Client: Which surface does this nanobody cover on its target, an archaeal ketosteroid isomerase-related protein?

The target sequence is: MDRTACVREYYRCLDADDYETLRSLLAPDFVQRRPDREFTGRDAFVSFMESERPVTDTTHELTTLCDAPMGIAAYGHVVAADGESLFEFIDVFRFDGDQITELETYA

The starting nanobody is: QLQLVESGGGLVQAGGSLRLSCTASGSSYGMGWFRQGPGKEREFVAVIILPDNPTFYVDSVKGRFTISRDNAKNTLYLQMNSLKSEDTAVYYCAAFGASPKDARRYWGKGTRVTVSS

Structure prediction before any mutation:
Amino acid sequence: MDRTACVREYYRCLDADDYETLRSLLAPDFVQRRPDREFTGRDAFVSFMESERPVTDTTHELTTLCDAPMGIAAYGHVVAADGESLFEFIDVFRFDGDQITELETYA
Amino acid sequence: QLQLVESGGGLVQAGGSLRLSCTASGSSYGMGWFRQGPGKEREFVAVIILPDNPTFYVDSVKGRFTISRDNAKNTLYLQMNSLKSEDTAVYYCAAFGASPKDARRYWGKGTRVTVSS
Repeated sequence: MDRTACVREYYRCLDADDYETLRSLLAPDFVQRRPDREFTGRDAFVSFMESERPVTDTTHELTTLCDAPMGIAAYGHVVAADGESLFEFIDVFRFDGDQITELETYA
Repeated sequence: QLQLVESGGGLVQAGGSLRLSCTASGSSYGMGWFRQGPGKEREFVAVIILPDNPTFYVDSVKGRFTISRDNAKNTLYLQMNSLKSEDTAVYYCAAFGASPKDARRYWGKGTRVTVSS
């Protein structure tokens, strides 16, 4: 699976609540940094996404994916079930082999 | 409050070049360029990420545009070469709070670039 496909699968997993597949995309030492918090370790991140996300039917709509030697930047917005845009994001993904090791989220 | 001031826009013939600048009133932010063409939604152009300055570009500008940053001056640049009519847009500088103390995204007022054929 190439990096672009991996990133698209990451968002599909979030939108479909497919946490088994999501876990397989991430390295064990995966780190996500957000403006307000940080998740260290794949288990902490996936557990949070599975149990603490709102039960809102939302979709990540990607506007742009940018492939570069260091990783992939994704620009998009999160859309509620009624079609309302909730917020924009820029996600920067870094990889080791075919697994995501680092995600920086700018909102 | 972070303030962003863009400059360098103007009218240029297709195939020409322009250099946009964006001076930030503060420091320690990731920065990028967005643009909005006539009748279009705002679109991503390029971003430069701290601390090791990886750069990312939308495919339509790769090889033609170069984003760079002068950290001492808190200034972001966009060198635009081989301009095409589809590059006509208002270009916006954006800065991204990378600190728990300032998590907001900041925008400049924009600078207009018009590429004539």

Consultant: It lies across a face made mostly of strands. Binder Phe34 and Phe44 rest against target Tyr75, binder Phe56 covers a patch around target Ala73, and binder Ile49 and Phe96 meet target Tyr106. Numbering is sequential along each chain and follows no antibody scheme. All the structures and binding effects here are predicted by computation, and none is measured.

Client: What comes of changing binder proline 100 to serine?

Consultant: The replacement is predicted to be neutral. Proline only grazes target Pro35, while serine settles against Asp36 in the same loop, to no evident advantage. The starting design remains the template, meaning the best design so far, on which each variant is built.

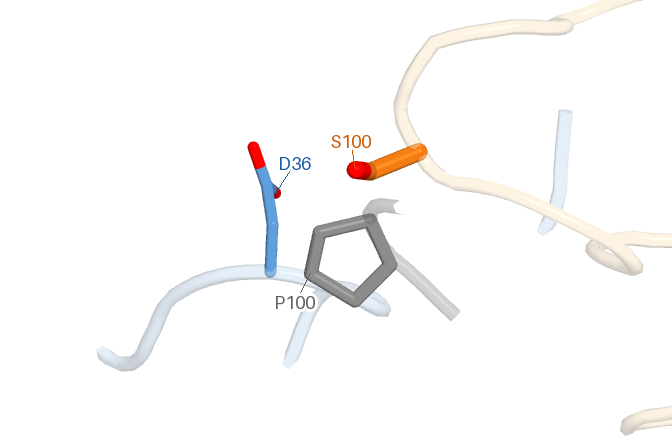
Proline 100 to serine by target Asp36, with the old binder laid onto the new pose, the old side chain gray, the new orange and the target blue. Dashes in these pictures mark polar contacts in a single prediction; a bond that most other predictions lack is treated as absent in the text.

Client: And alanine 103 to aspartate?

Consultant: That variant is a poorer predicted binder. Both side chains lean on target Pro35, so the likely cost is placing a charge against a nonpolar ring that cannot compensate for it.

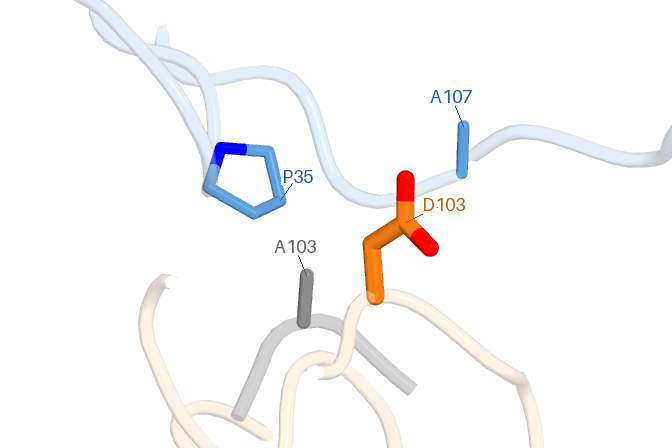
Alanine 103 to aspartate, with target Pro35 and Ala107.

Client: How does aspartate 52 to threonine fare?

Consultant: It underperforms in silico. Either residue just brushes target Arg94, and elsewhere binder Arg42 loses its salt bridge to target Glu88. A negative charge near Arg94 may help, but the local contacts do not settle the cause.

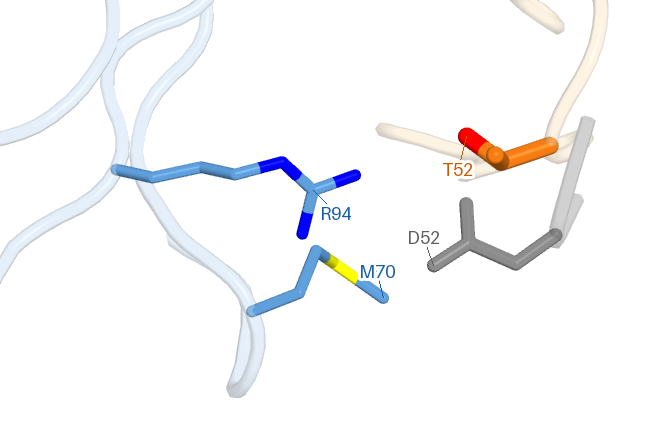
Aspartate 52 to threonine, with target Met70 and Arg94.

Client: What about phenylalanine 56 to leucine?

Consultant: This is predicted to be strongly deleterious. The ring spans target Cys66, Ala68, Gly71, Ile72, Ala73 and Val92, whereas with leucine the nanobody cannot be placed reliably. Being hydrophobic is apparently not enough on this patch.

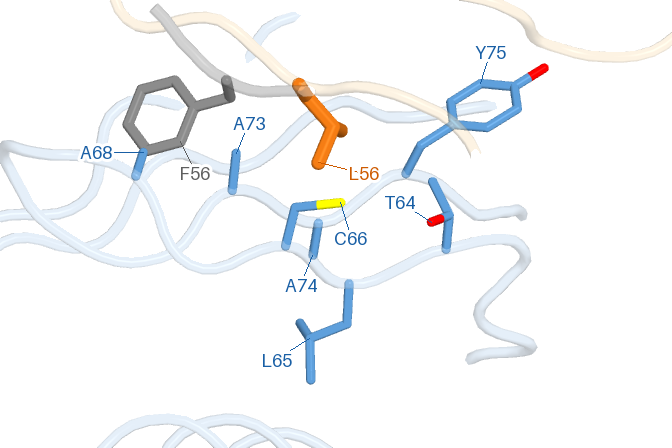
Phenylalanine 56 to leucine, with target residues including Cys66, Ala68 and Ala73.

Client: And phenylalanine 56 to glutamate?

Consultant: It is a far poorer predicted binder than the template, again without a dependable docking arrangement. Glutamate presumably both forfeits the ring's packing and brings a charge to a largely nonpolar surface.

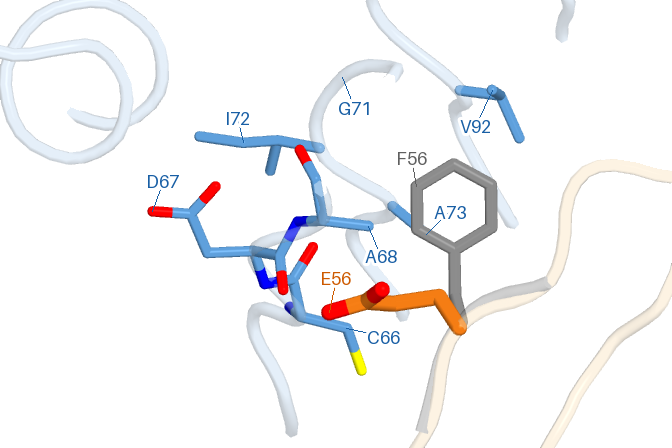
Phenylalanine 56 to glutamate, laid onto the earlier design's pose, with target residues including Ala68, Ile72 and Val92.

Client: What does isoleucine 49 to histidine do?

Consultant: The variant underperforms badly in silico. Isoleucine fits against target Val92 and Tyr106, and with histidine no trustworthy binding position emerges. A more polar, differently shaped side chain probably suits these hydrophobic neighbors poorly.

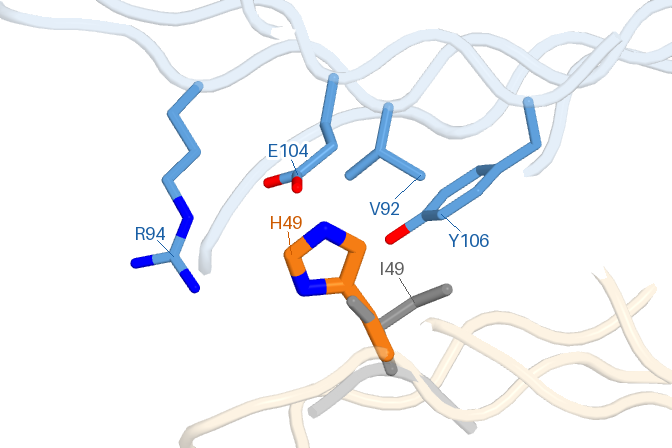
Isoleucine 49 to histidine, with target Val92, Arg94, Glu104 and Tyr106.

Client: How about proline 51 to lysine?

Consultant: That gives a far better predicted binder, which becomes the template. Proline has no stable contact with the target, while lysine forms salt bridges to target Glu102 and Glu104. It also approaches the positive target Arg33, but attraction to the acidic pair seems to outweigh that repulsion.

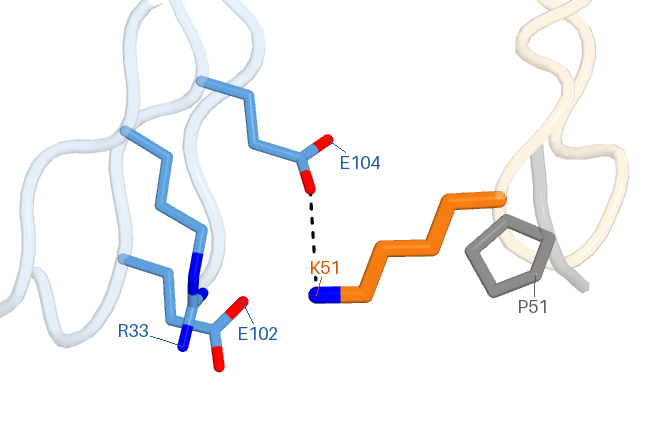
Proline 51 to lysine, with target Arg33, Glu102 and Glu104.

Client: What follows from tyrosine 29 to lysine?

Consultant: It is predicted to be beneficial, so Lys29 joins Lys51 in the template. Old and new residues both lie against target Tyr106, and binder Lys51 loses its bridge to target Glu104, so the contacts leave the gain unexplained.

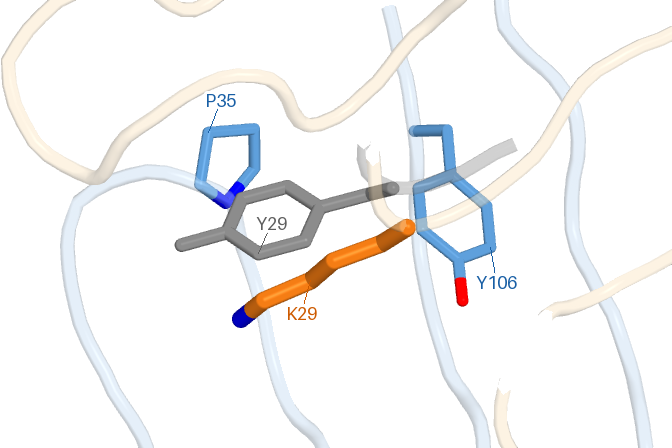
Tyrosine 29 to lysine, with target Pro35 and Tyr106.

Client: And phenylalanine 96 to glycine?

Consultant: The replacement is predicted to be deleterious. Phenylalanine covers target Ile90 and Tyr106, while glycine, lacking a side chain, keeps no lasting contact. Binder Lys29 also comes away from Tyr106, suggesting that the ring supports neighboring packing too.

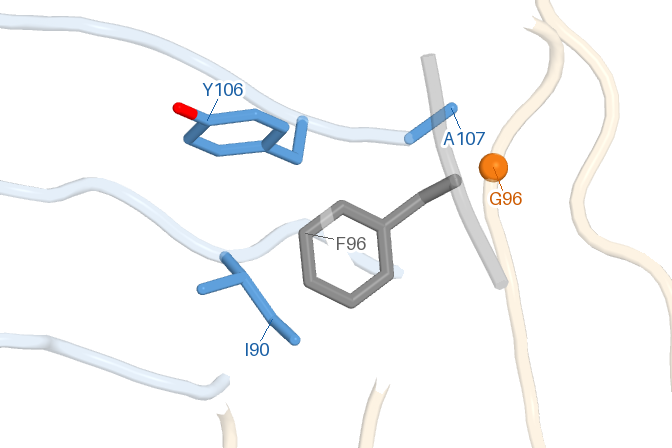
Phenylalanine 96 to glycine, with target Ile90, Tyr106 and Ala107.

Client: What happens with proline 54 to glutamate?

Consultant: In silico it is level with the template and is not kept. Glutamate retains proline's contact with target Met70 and adds a salt bridge to target Arg94, while binder Phe56 loses touch with Met70. The bridge may merely repay the cost of stripping water from the charges.

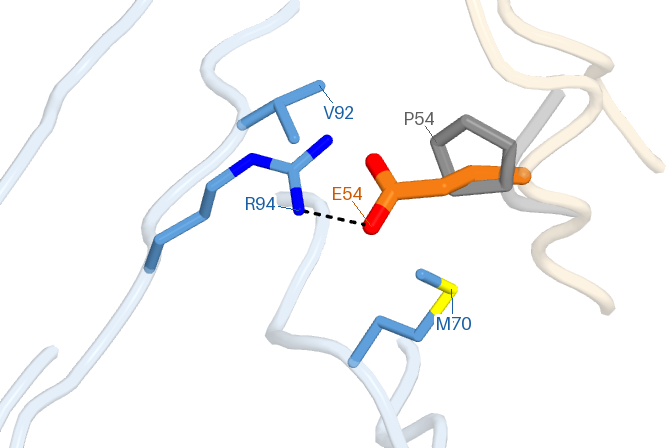
Proline 54 to glutamate, with target Met70, Val92 and Arg94.

Client: How does proline 100 to asparagine compare?

Consultant: It is predicted to be neutral, so proline stays. Proline here skims target Pro35 and Asp36, asparagine skims only Pro35, and binder Phe56 again parts from target Met70. Given the similar result with serine, this position looks peripheral.

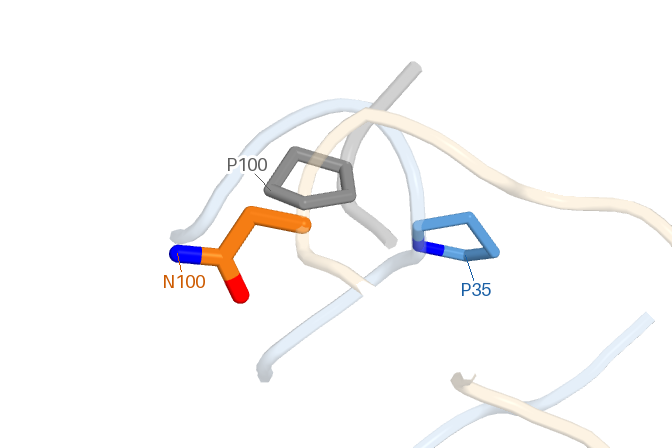
Proline 100 to asparagine, with target Pro35.

Client: What about phenylalanine 56 to tyrosine?

Consultant: Predicted binding is about the same, and the template stands. Tyrosine gives up target Cys66 and Met70 but still covers Ala68, Gly71, Ile72, Ala73 and Val92. The shared aromatic ring appears to do the important work.

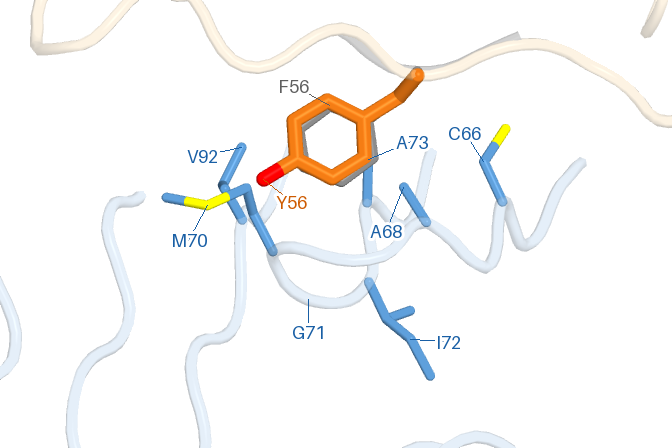
Phenylalanine 56 to tyrosine, with target residues including Cys66, Met70 and Ala73.

Client: And phenylalanine 56 to leucine on the current template?

Consultant: It underperforms by a wide margin in silico. The nanobody shifts, leaving leucine on target Thr64 to Cys66 and Ala73 to Tyr75, away from much of the ring's patch. Binder Phe44 loses target Cys66, binder Val58 loses target Thr64, and binder Lys62 loses its hydrogen bond to the target Asp67 backbone. Binder Tyr57 gains a backbone hydrogen bond to Thr64, but binder Lys51 nears the like-charged target Arg94. A broad, flat ring probably keeps the whole interface aligned.

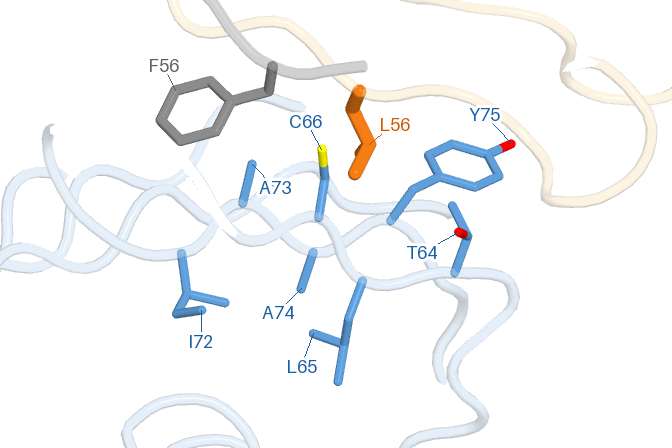
Phenylalanine 56 to leucine, with target residues including Thr64, Cys66, Ala73 and Tyr75.

Client: What does proline 54 to serine give?

Consultant: This variant outperforms the template in silico and takes its place. Serine trades packing against target Met70 for a hydrogen bond to target Arg94. Binder Lys51 regains its bridge to target Glu104, although binder Ile49 and Phe56 lose target Tyr106 and Met70, respectively. Since glutamate also reaches Arg94 without benefit, serine's small size or the accompanying adjustments may be what matters.

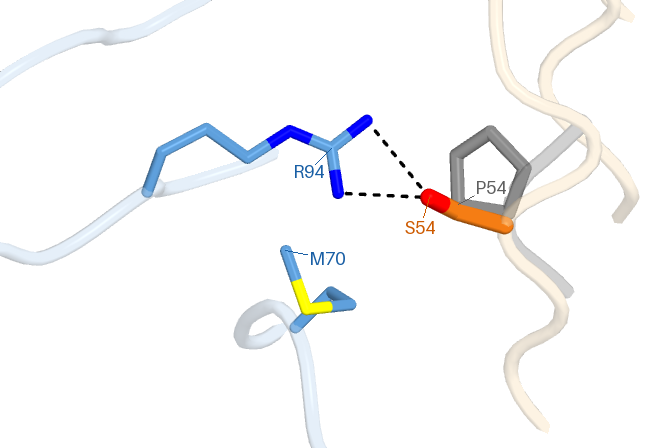
Proline 54 to serine, with target Met70 and Arg94.

Client: How about arginine 105 to isoleucine?

Consultant: The result is a poorer predicted binder. Arginine forms a salt bridge with target Glu88, lies along target Ile90 and Ala107, and hydrogen bonds to the Ala107 backbone. Isoleucine simply rests on Glu88 and Ile90. Binder Trp107 gains a hydrogen bond to Glu88, but binder Lys51 loses its bridge to target Glu102, and binder Val58 leaves target Thr64. Arginine's reach and charge both seem useful.

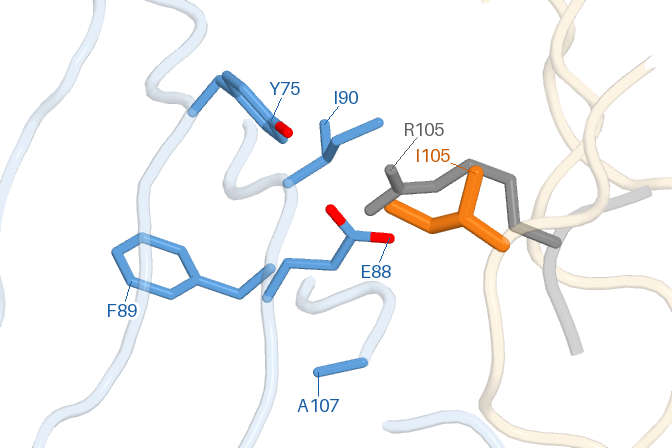
Arginine 105 to isoleucine, with target residues including Glu88, Ile90 and Ala107.

Client: And phenylalanine 56 to tyrosine, now that the binder carries Ser54?

Consultant: Once more it is predicted to be neutral, and phenylalanine stays. Both rings cover the same target residues. Binder Ile49 and Ser54 pick up target Tyr106 and Met70, respectively, while binder Lys51 loses its bridge to target Glu102, changes that may offset one another.

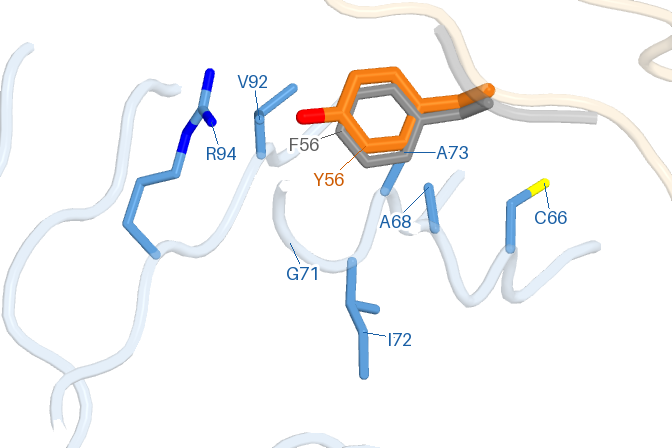
Phenylalanine 56 to tyrosine, with target residues including Ala68, Ile72 and Val92.

Client: Which design ranks highest overall?

Consultant: The one combining tyrosine 29 to lysine, proline 51 to lysine and proline 54 to serine. It is a far better predicted binder than the start, with a confidently modelled interface.

Its sequence is: QLQLVESGGGLVQAGGSLRLSCTASGSSKGMGWFRQGPGKEREFVAVIILKDNSTFYVDSVKGRFTISRDNAKNTLYLQMNSLKSEDTAVYYCAAFGASPKDARRYWGKGTRVTVSS

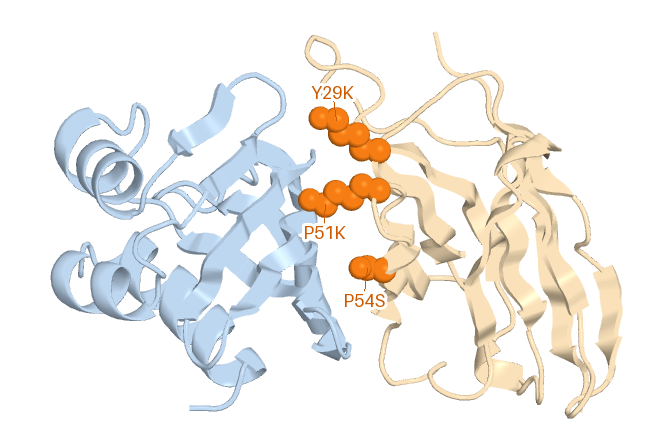
The whole final complex, with the target pale blue, the binder pale orange and side chains that differ from the start as orange spheres.

Client: So what does this target want from a binder?

Consultant: The predictions favor a hydrophobic center: an aromatic ring at binder position 56, Ile49 against target Val92, and Phe96 over target Ile90 and Tyr106. Binder Phe34 and Phe44 cover target Tyr75, though no variant tests them.

Around that center, they favor binder Lys51 for target Glu102 and Glu104, binder Arg105 for target Glu88, and binder Ser54 and Asp52 for target Arg94, with which Asp52 forms a salt bridge in the final model. Lysine is preferred to tyrosine at binder position 29 for unclear reasons, and position 100 tolerates both small polar replacements tried.

On the binder, they argue against leucine or glutamate at 56, histidine at 49, glycine at 96, aspartate at 103, and trading the charges at 52 and 105 for threonine and isoleucine.